Q: The target is the CRISPR-associated protein Cas6 from Sharpea.

Target sequence: MLTKYDITLSFPLGAKFYNNINTLIYKKLMEFIHHLTCINKGGKCKDCPLQDKCQYYHLTGENFSFYPGIIIENSPFTKRLLRQNDELQLVIYLIGECNVSSGYINLFFEEYLNHHIAGSFFLIKQLEYSQIKLSKIKRNTLSFSSLFEKDSFKSVYNNMMIYYRNNYGMDLSILEDDYEMLNTIESSLEPIKFKTRYIKPKGIICQSIIISEEIEDIIFYTGLGRYNYMGGGRIEN

Starting minibinder: AKKIREFLTKLIRILNEIKEMLLKFYSSSSNGGGGGKMTKKEKRWIRRMIIIIKEIMRILMIWIQKIEEEEEEEDDD

Here is the predicted structure of the unmutated complex.
């Protein structure tokens, strides 16, 4: 089950953002969840006696080691200047059992931010979630606009599906065959520093891949790969 | 000392369950912009309660660590 949050923020006094605002919002959300969950300040999550029940560790795919279950739709071309009463549209996905974190998302936007993000005053116009029905589809060609990890396509795809299945309770199938990636480009994403970890994404952008198997349509929502939570592995329309 | 450490650990886990129940209550009340059921004061109170519970858990963890340090010092003699 895939949960989709549709969020609309209005900026009555306008806004100016010096950085990718979607990345900043995601970083602050994860810091908020960490603030509400971490009892082992300064310690390692591997040594935490509450690790087995720690929502932050679970929601972040073991502190960003694997596949986080909270994902923000993102692009390198987010708006940097909003005029008076302009709106910002945000989409956040919760993977399977990670939908229990909806309380964190609502608290974050409705209360914790206290009507300010990046120094700019906002009002919430929309903060709603819904369930997306997932299916398998046949798509002859995929084209990715952002990077995923440098590995075989089968590994990139199956590792994510297996993680979602085993850790977030998703009913997702894997690929049986590998497929040749055409016209790959090495790329990177801007580094992100969380309270607990520094992430410096590097990988490849696959411009074309011809696939004969049915694929899970989840990847058109969440993106593919280890960095999808911050905009990696986005498929071009 | 061992009995105290075990009691504090159980208390931490109980407090964590209460914290998670508050979050679950908040999310089910907020579905579809469900702020109509909750006032701004109630939302602020829930966030504060979650933070208070987490801070109590952190204090209990500090106590557990201190007891463990004292047990190590006894064993080193």
């Amino acid at each position: 089950m895939l949960t989709k949050y549709d969020i609309t923020l209005s900026f009555p006094l306008g806004a100016k953002f010096y950085n990718n605002i979607n990345t900043l919002i995601y970083k602050k959300l994860m810091e908020f969840i960490h603030h509400l969950t971490c009892i082992n300040k300064g310690g390692k999550c591997k040594d935490c006696p509450l690790q087995d029940k720690c929502q932050y560790y679970h929601l972040t795919g073991e502190n960003f080691s694997f596949y986080p279950g909270i994902i923000i739709e993102n692009s390198p071309f987010t708006k940097r200047l909003l005029r008076q009463n302009d709106e910002l549209q945000l989409v956040i996905y919760l993977i399977g059992e990670c939908n229990v974190s909806s309380g964190y998302i609502n608290l974050f936007f409705e209360e914790y931010l206290n009507h300010h993000i990046a120094g700019s005053f906002f009002l919430i116009k929309q903060l709603e979630y819904s369930q997306i029905k997932l299916s398998k589809i046949k798509r002859n060609t995929l084209s990715f606009s952002s990077l995923f990890e440098k590995d075989s396509f089968k590994s990139v795809y199956n590792n994510m599906m297996i993680y979602y299945r085993n850790n977030y309770g998703m009913d997702l199938s894997i690929l049986e065959d590998d497929y040749e990636m055409l016209n790959t480009i090495e790329s990177s994403l801007e580094p992100i520093k969380f309270k607990t970890r520094y992430i410096k994404p590097k990988g490849i952008i696959c411009q074309s891949i011809i696939i004969s198997e049915e694929i899970e349509d989840i990847i058109f929502y969440t993106g593919l790969g280890r960095y999808n939570y911050m905009g990696g592995g986005r498929i071009e329309n | 000392a061992k009995k105290i450490r075990e009691f504090l650990t159980k208390l931490i886990r109980i407090l964590n369950e209460i914290k998670e129940m508050l979050l679950k209550f908040y999310s089910s009340s907020s579905n579809g912009g469900g702020g109509g059921k909750m006032t701004k004061k109630e939302k602020r109170w829930i966030r504060r309660m979650i933070i208070i519970i987490k801070e109590i858990m952190r204090i209990l963890m500090i106590w557990i660590q201190k007891i463990e340090e004292e047990e190590e010092e006894e064993d080193d003699d």

A: All structures and binding outcomes discussed here are computed predictions, not laboratory measurements.

Q: What does the binder mutation K54→N do?

A: K54, in the second helix, hydrogen-bonds to the backbone of target H35 and lies against target L36 and T37. The variant is predicted to bind much more weakly, so the starting design stays as the template. No reliable binding pose emerges; asparagine may be too short to reproduce lysine's contacts.

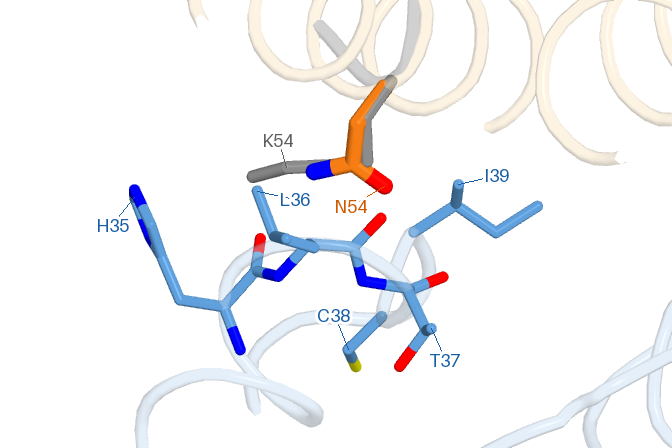
K54→N is overlaid on the template's pose near target H35, L36 and T37, with the old side chain gray, the new one orange and target residues blue. Only one of the repeated predictions is pictured each time, with dashes for its possible hydrogen bonds; the text follows the consensus of the predictions, so the two can differ.

Q: What about E20→D with L23→A, in the first helix?

A: E20 touches target Q55, and L23 rests against target G103 and Y104. This variant is predicted to bind more weakly. D20 still meets Q55, but A23 reaches only Y104. Binder N16 gains a hydrogen bond to the target's K53 backbone, while binder S30 leaves target N106. Lost packing at G103 is a plausible cause, though the mutations are not separated.

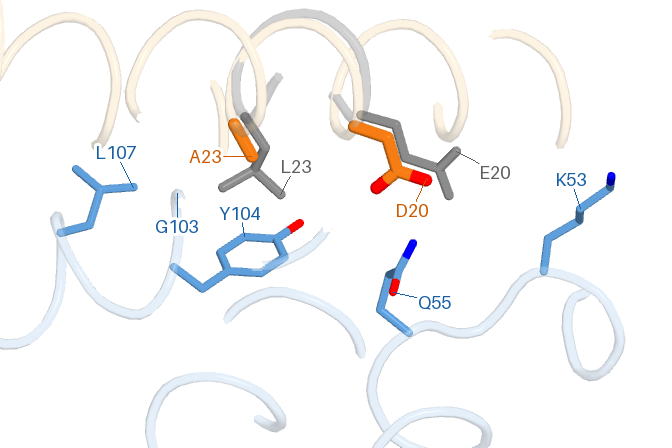
L23→A and E20→D are shown with target Q55, G103 and Y104.

Q: And N16→Q with Y26→R?

A: N16 contacts target L50. Further along the first helix, Y26 lies against target N106 and L107 and hydrogen-bonds to E110. The prediction is that this pair binds far more weakly, with no dependable pose. Losing the aromatic ring may matter, but either mutation could be responsible.

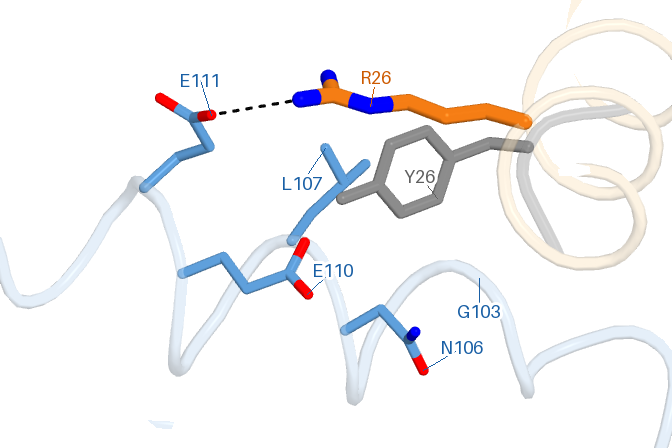
Y26→R is shown with target N106, L107 and E110.

Q: How does K19→A with E20→M fare?

A: K19 only grazes target L36, T37, Q55 and Y104, while E20 touches Q55. The variant is predicted to bind much more weakly and cannot be placed with confidence. Two charges disappear from the first helix, but their modest contacts do not explain so large a loss.

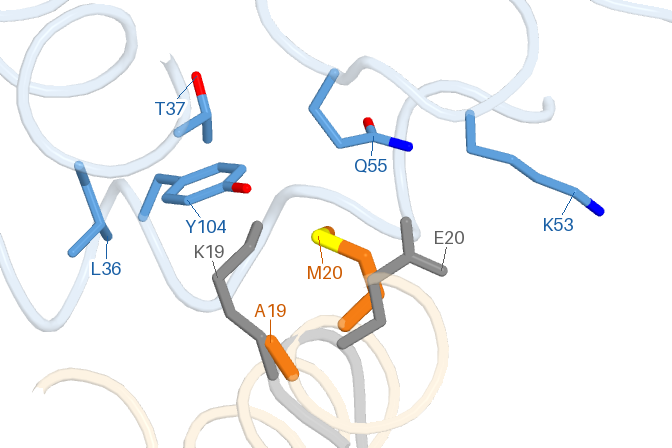
K19→A and E20→M appear beside target L36, Q55 and Y104.

Q: What happens with S27→K?

A: S27, late in the first helix, hydrogen-bonds to target S102. With lysine, the design is predicted to bind more tightly and becomes the template. K27 keeps that bond, adds one to target N99, and lies along target S102, G103 and Y129, although binder S30 loses touch with target N106. The longer chain probably covers surface that serine cannot reach while still offering a polar tip.

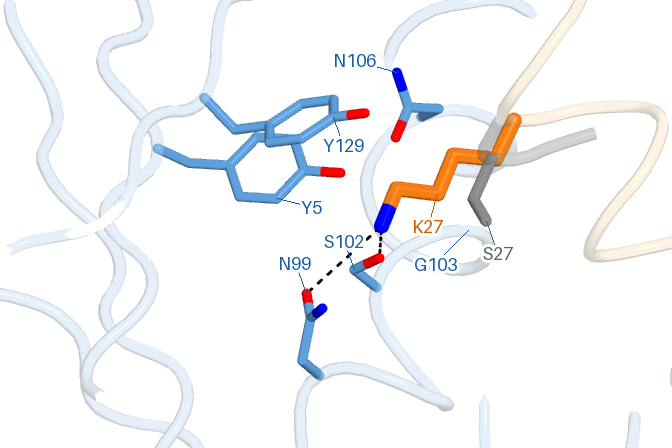
S27→K is shown with target N99, S102, G103 and Y129.

Q: What does K54→N do on this template?

A: K54 still meets the target's H35 backbone, L36 and T37. Again the variant is predicted to bind far more weakly, without a credible pose. Binder K27 apparently cannot compensate.

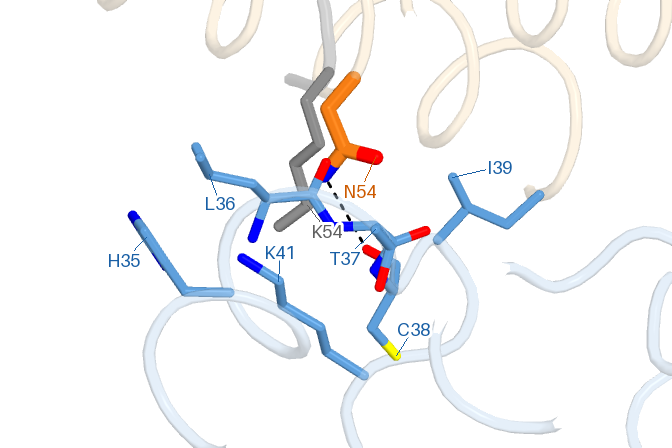
K54→N appears beside target H35, L36 and T37.

Q: And K54→L together with S30→A?

A: K54 has those same contacts, and S30, in the binder's loop, now hydrogen-bonds to target E110. The pair is predicted to bind much more weakly. L54 still touches target L36 and T37 but loses the H35 bond, and A30 merely brushes target N106. Contacts from binder K43 to target E111 and binder I51 to target L36 also go. Neither new side chain can hydrogen-bond, which may explain the loss, though their shares are unknown.

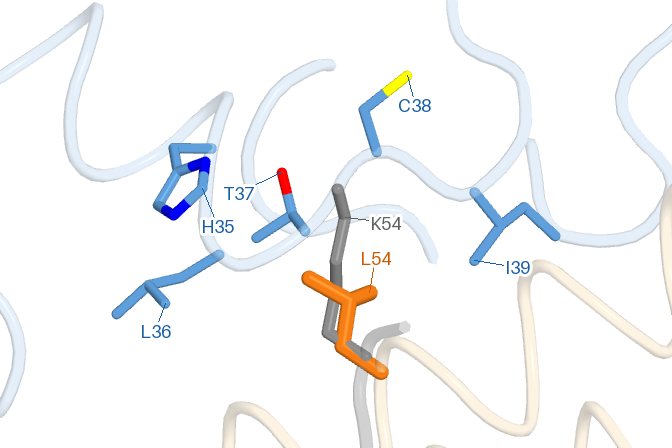
K54→L is shown with target H35, L36 and T37.

Q: What about R47→Y?

A: R47, in the second helix, leans on target L107. With tyrosine there, the design is predicted to bind far more weakly, and its placement is uncertain. A rigid, neutral ring may suit this site near target E111 less than a flexible, positive chain.

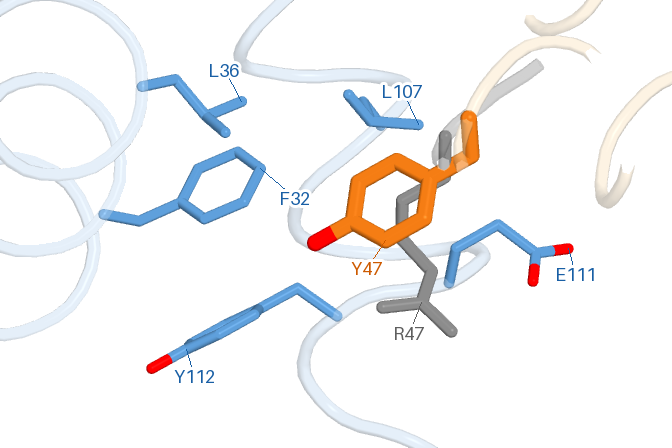
R47→Y is overlaid on the template's pose near target F32, L107 and E111.

Q: How do N31→L and R44→H fare together?

A: N31, in the loop, hydrogen-bonds to target N106 and Y129 and rests against the latter. R44, in the second helix, hardly reaches target E111. This variant is predicted to bind more tightly, and both mutations enter the template. L31 stays against Y129 without the hydrogen bonds, while H44 contacts and hydrogen-bonds to E111. Binder R47 gains contact with target F32 and a salt bridge to E111; binder K27 loses target N99, and binder M61 loses target I39. Better engagement of E111 could explain the gain, but neither mutation is isolated.

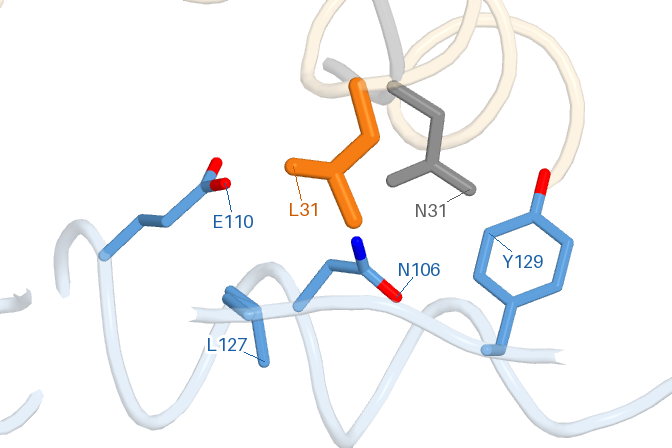
N31→L is shown with target N106 and Y129.

Q: What comes of N16→I with I50→K?

A: N16 touches target L50, and I50, in the second helix, touches target L36. The variant is predicted to bind much more weakly, with no trustworthy pose. Putting a charge against L36 may be costly, although the change at binder position 16 could contribute.

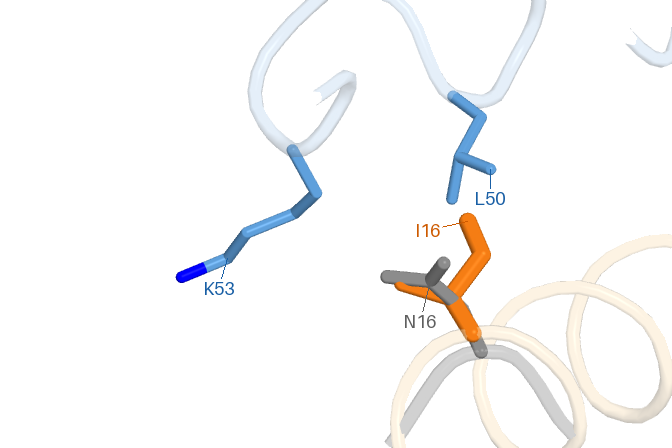
N16→I is overlaid on the template's pose near target L50 and K53.

Q: And Y26→I with M61→W?

A: Y26 still meets target N106, L107 and E110, while M61, in the second helix, touches target P49. Together they yield a design predicted to bind far more weakly, with no settled placement. Isoleucine lacks tyrosine's ring and hydroxyl, and tryptophan may crowd P49; either could account for it.

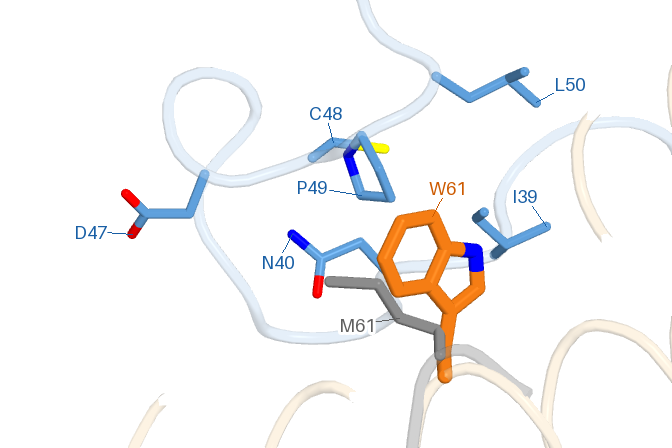
M61→W is overlaid on the template's pose near target I39, P49 and L50.

Q: What about I46→V with I51→V?

A: Both sit in the second helix, where I46 has no lasting target contact and I51 touches target L36. The variant is predicted to bind more tightly and becomes the template. V46 remains out of contact, and V51 only skims target H35 and L36. The contacts do not explain this gain.

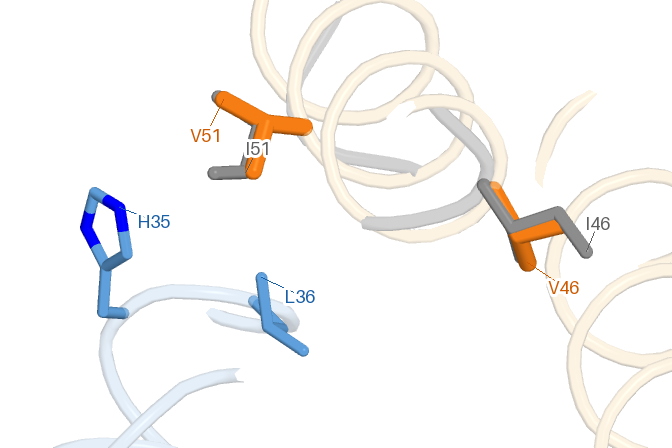
I46→V and I51→V are shown with target H35 and L36.

Q: How does R47→Y behave on this template?

A: R47 now touches target F32, L107, E111 and Y112, with a salt bridge to E111. The tyrosine variant is predicted to bind more weakly. Y47 retains F32, L107 and E111 but loses Y112 and the salt bridge, and binder K54 loses target T37. Both tyrosine variants suggest that arginine's charge and reach are useful here.

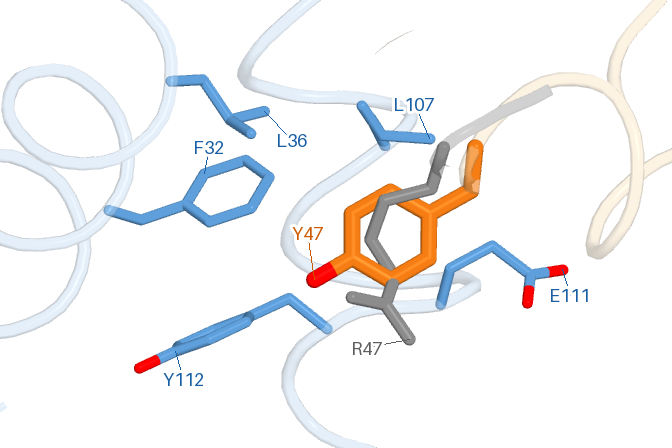
R47→Y appears among target F32, L107, E111 and Y112.

Q: What happens with F7→M and K54→N?

A: F7, in the first helix, makes no persistent target contact. K54 bonds to the target's H35 backbone and touches L36, T37 and I39. This pair is predicted to bind much more weakly. M7 stays off the target, while N54 keeps L36 and T37 but bonds to the backbone of target C38 instead. Binder Y26 and L31 gain contacts, yet binder R13 loses its bond to target P49, and binder N16 leaves target L50. Given its effect alone, K54→N is the likely cause.

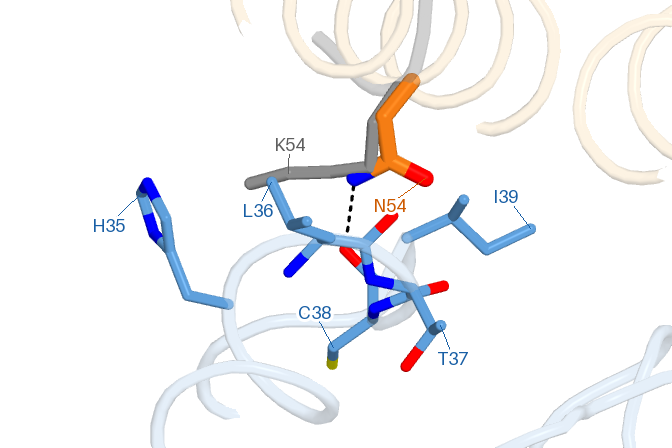
K54→N is shown with target H35, T37 and C38.

Q: And E20→M with K54→N?

A: E20 touches target Q55, and K54 holds the same target stretch around H35. The design is predicted to bind far more weakly. M20 keeps Q55, while N54 touches target T37 and bonds to the C38 backbone. Despite gains at binder Y26, L31 and M61, binder I12 loses target L50, and binder R13 loses target P49 and D52. The C38 bond seems a poor substitute for lysine's contacts.

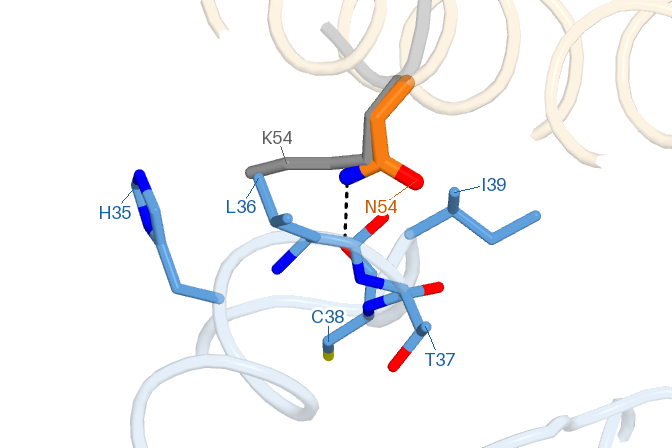
K54→N appears near target H35, T37 and C38.

Q: What does L23→V do?

A: L23 rests against target G103 and Y104. With valine, the design is predicted to bind much more weakly and has no reliable pose. Size alone seems insufficient to explain this, since the earlier variant containing alanine suffers less. Valine's branching near the backbone may fit the helix poorly, though those variants also differ elsewhere.

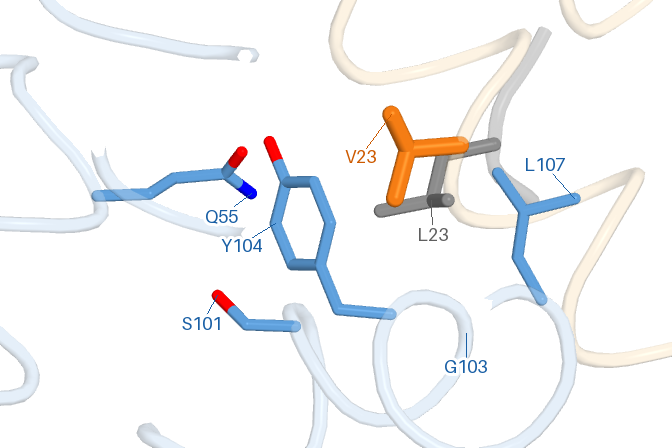
L23→V is overlaid on the template's pose near target G103 and Y104.

Q: Which design is best overall?

A: The template carrying S27→K, N31→L, R44→H, I46→V and I51→V, which is predicted to bind much more tightly than the start, with a confidently modelled interface.

Its sequence: AKKIREFLTKLIRILNEIKEMLLKFYKSSSLGGGGGKMTKKEKHWVRRMIVIIKEIMRILMIWIQKIEEEEEEEDDD

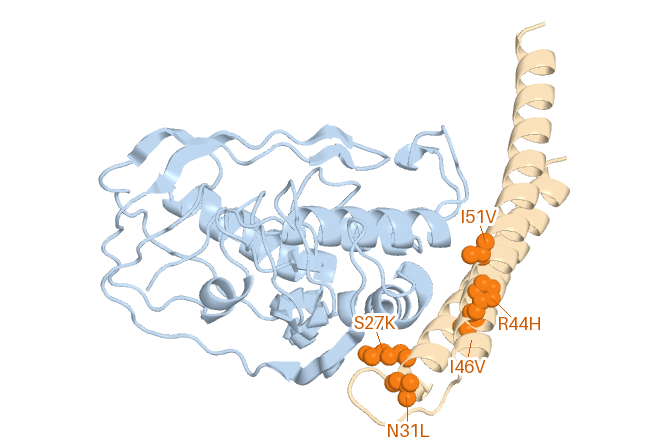
The whole complex shows the target in pale blue and the binder in pale orange, with side chains changed from the start as orange spheres.

Q: What does this target want from a binder?

A: The predictions favor long, positive side chains at three binder positions: K54 reaching the target's H35 backbone, R47 pairing with target E111, and K27 lying along target S102, G103 and Y129. They also favor leucine at binder position 23, against target G103 and Y104.

Paired mutations give less certain support to the binder's aromatic Y26 near target L107 and E110, hydrogen-bonding H44 at target E111, and nonpolar L31 and I50 against target Y129 and L36, respectively. Binder R13 bridges to target D52, and binder M57 and R58 cover target I39, but no variant changes them.

The predictions argue against asparagine at binder position 54, tyrosine at 47 and valine at 23, and more tentatively against leucine at 54 or a charge at 50.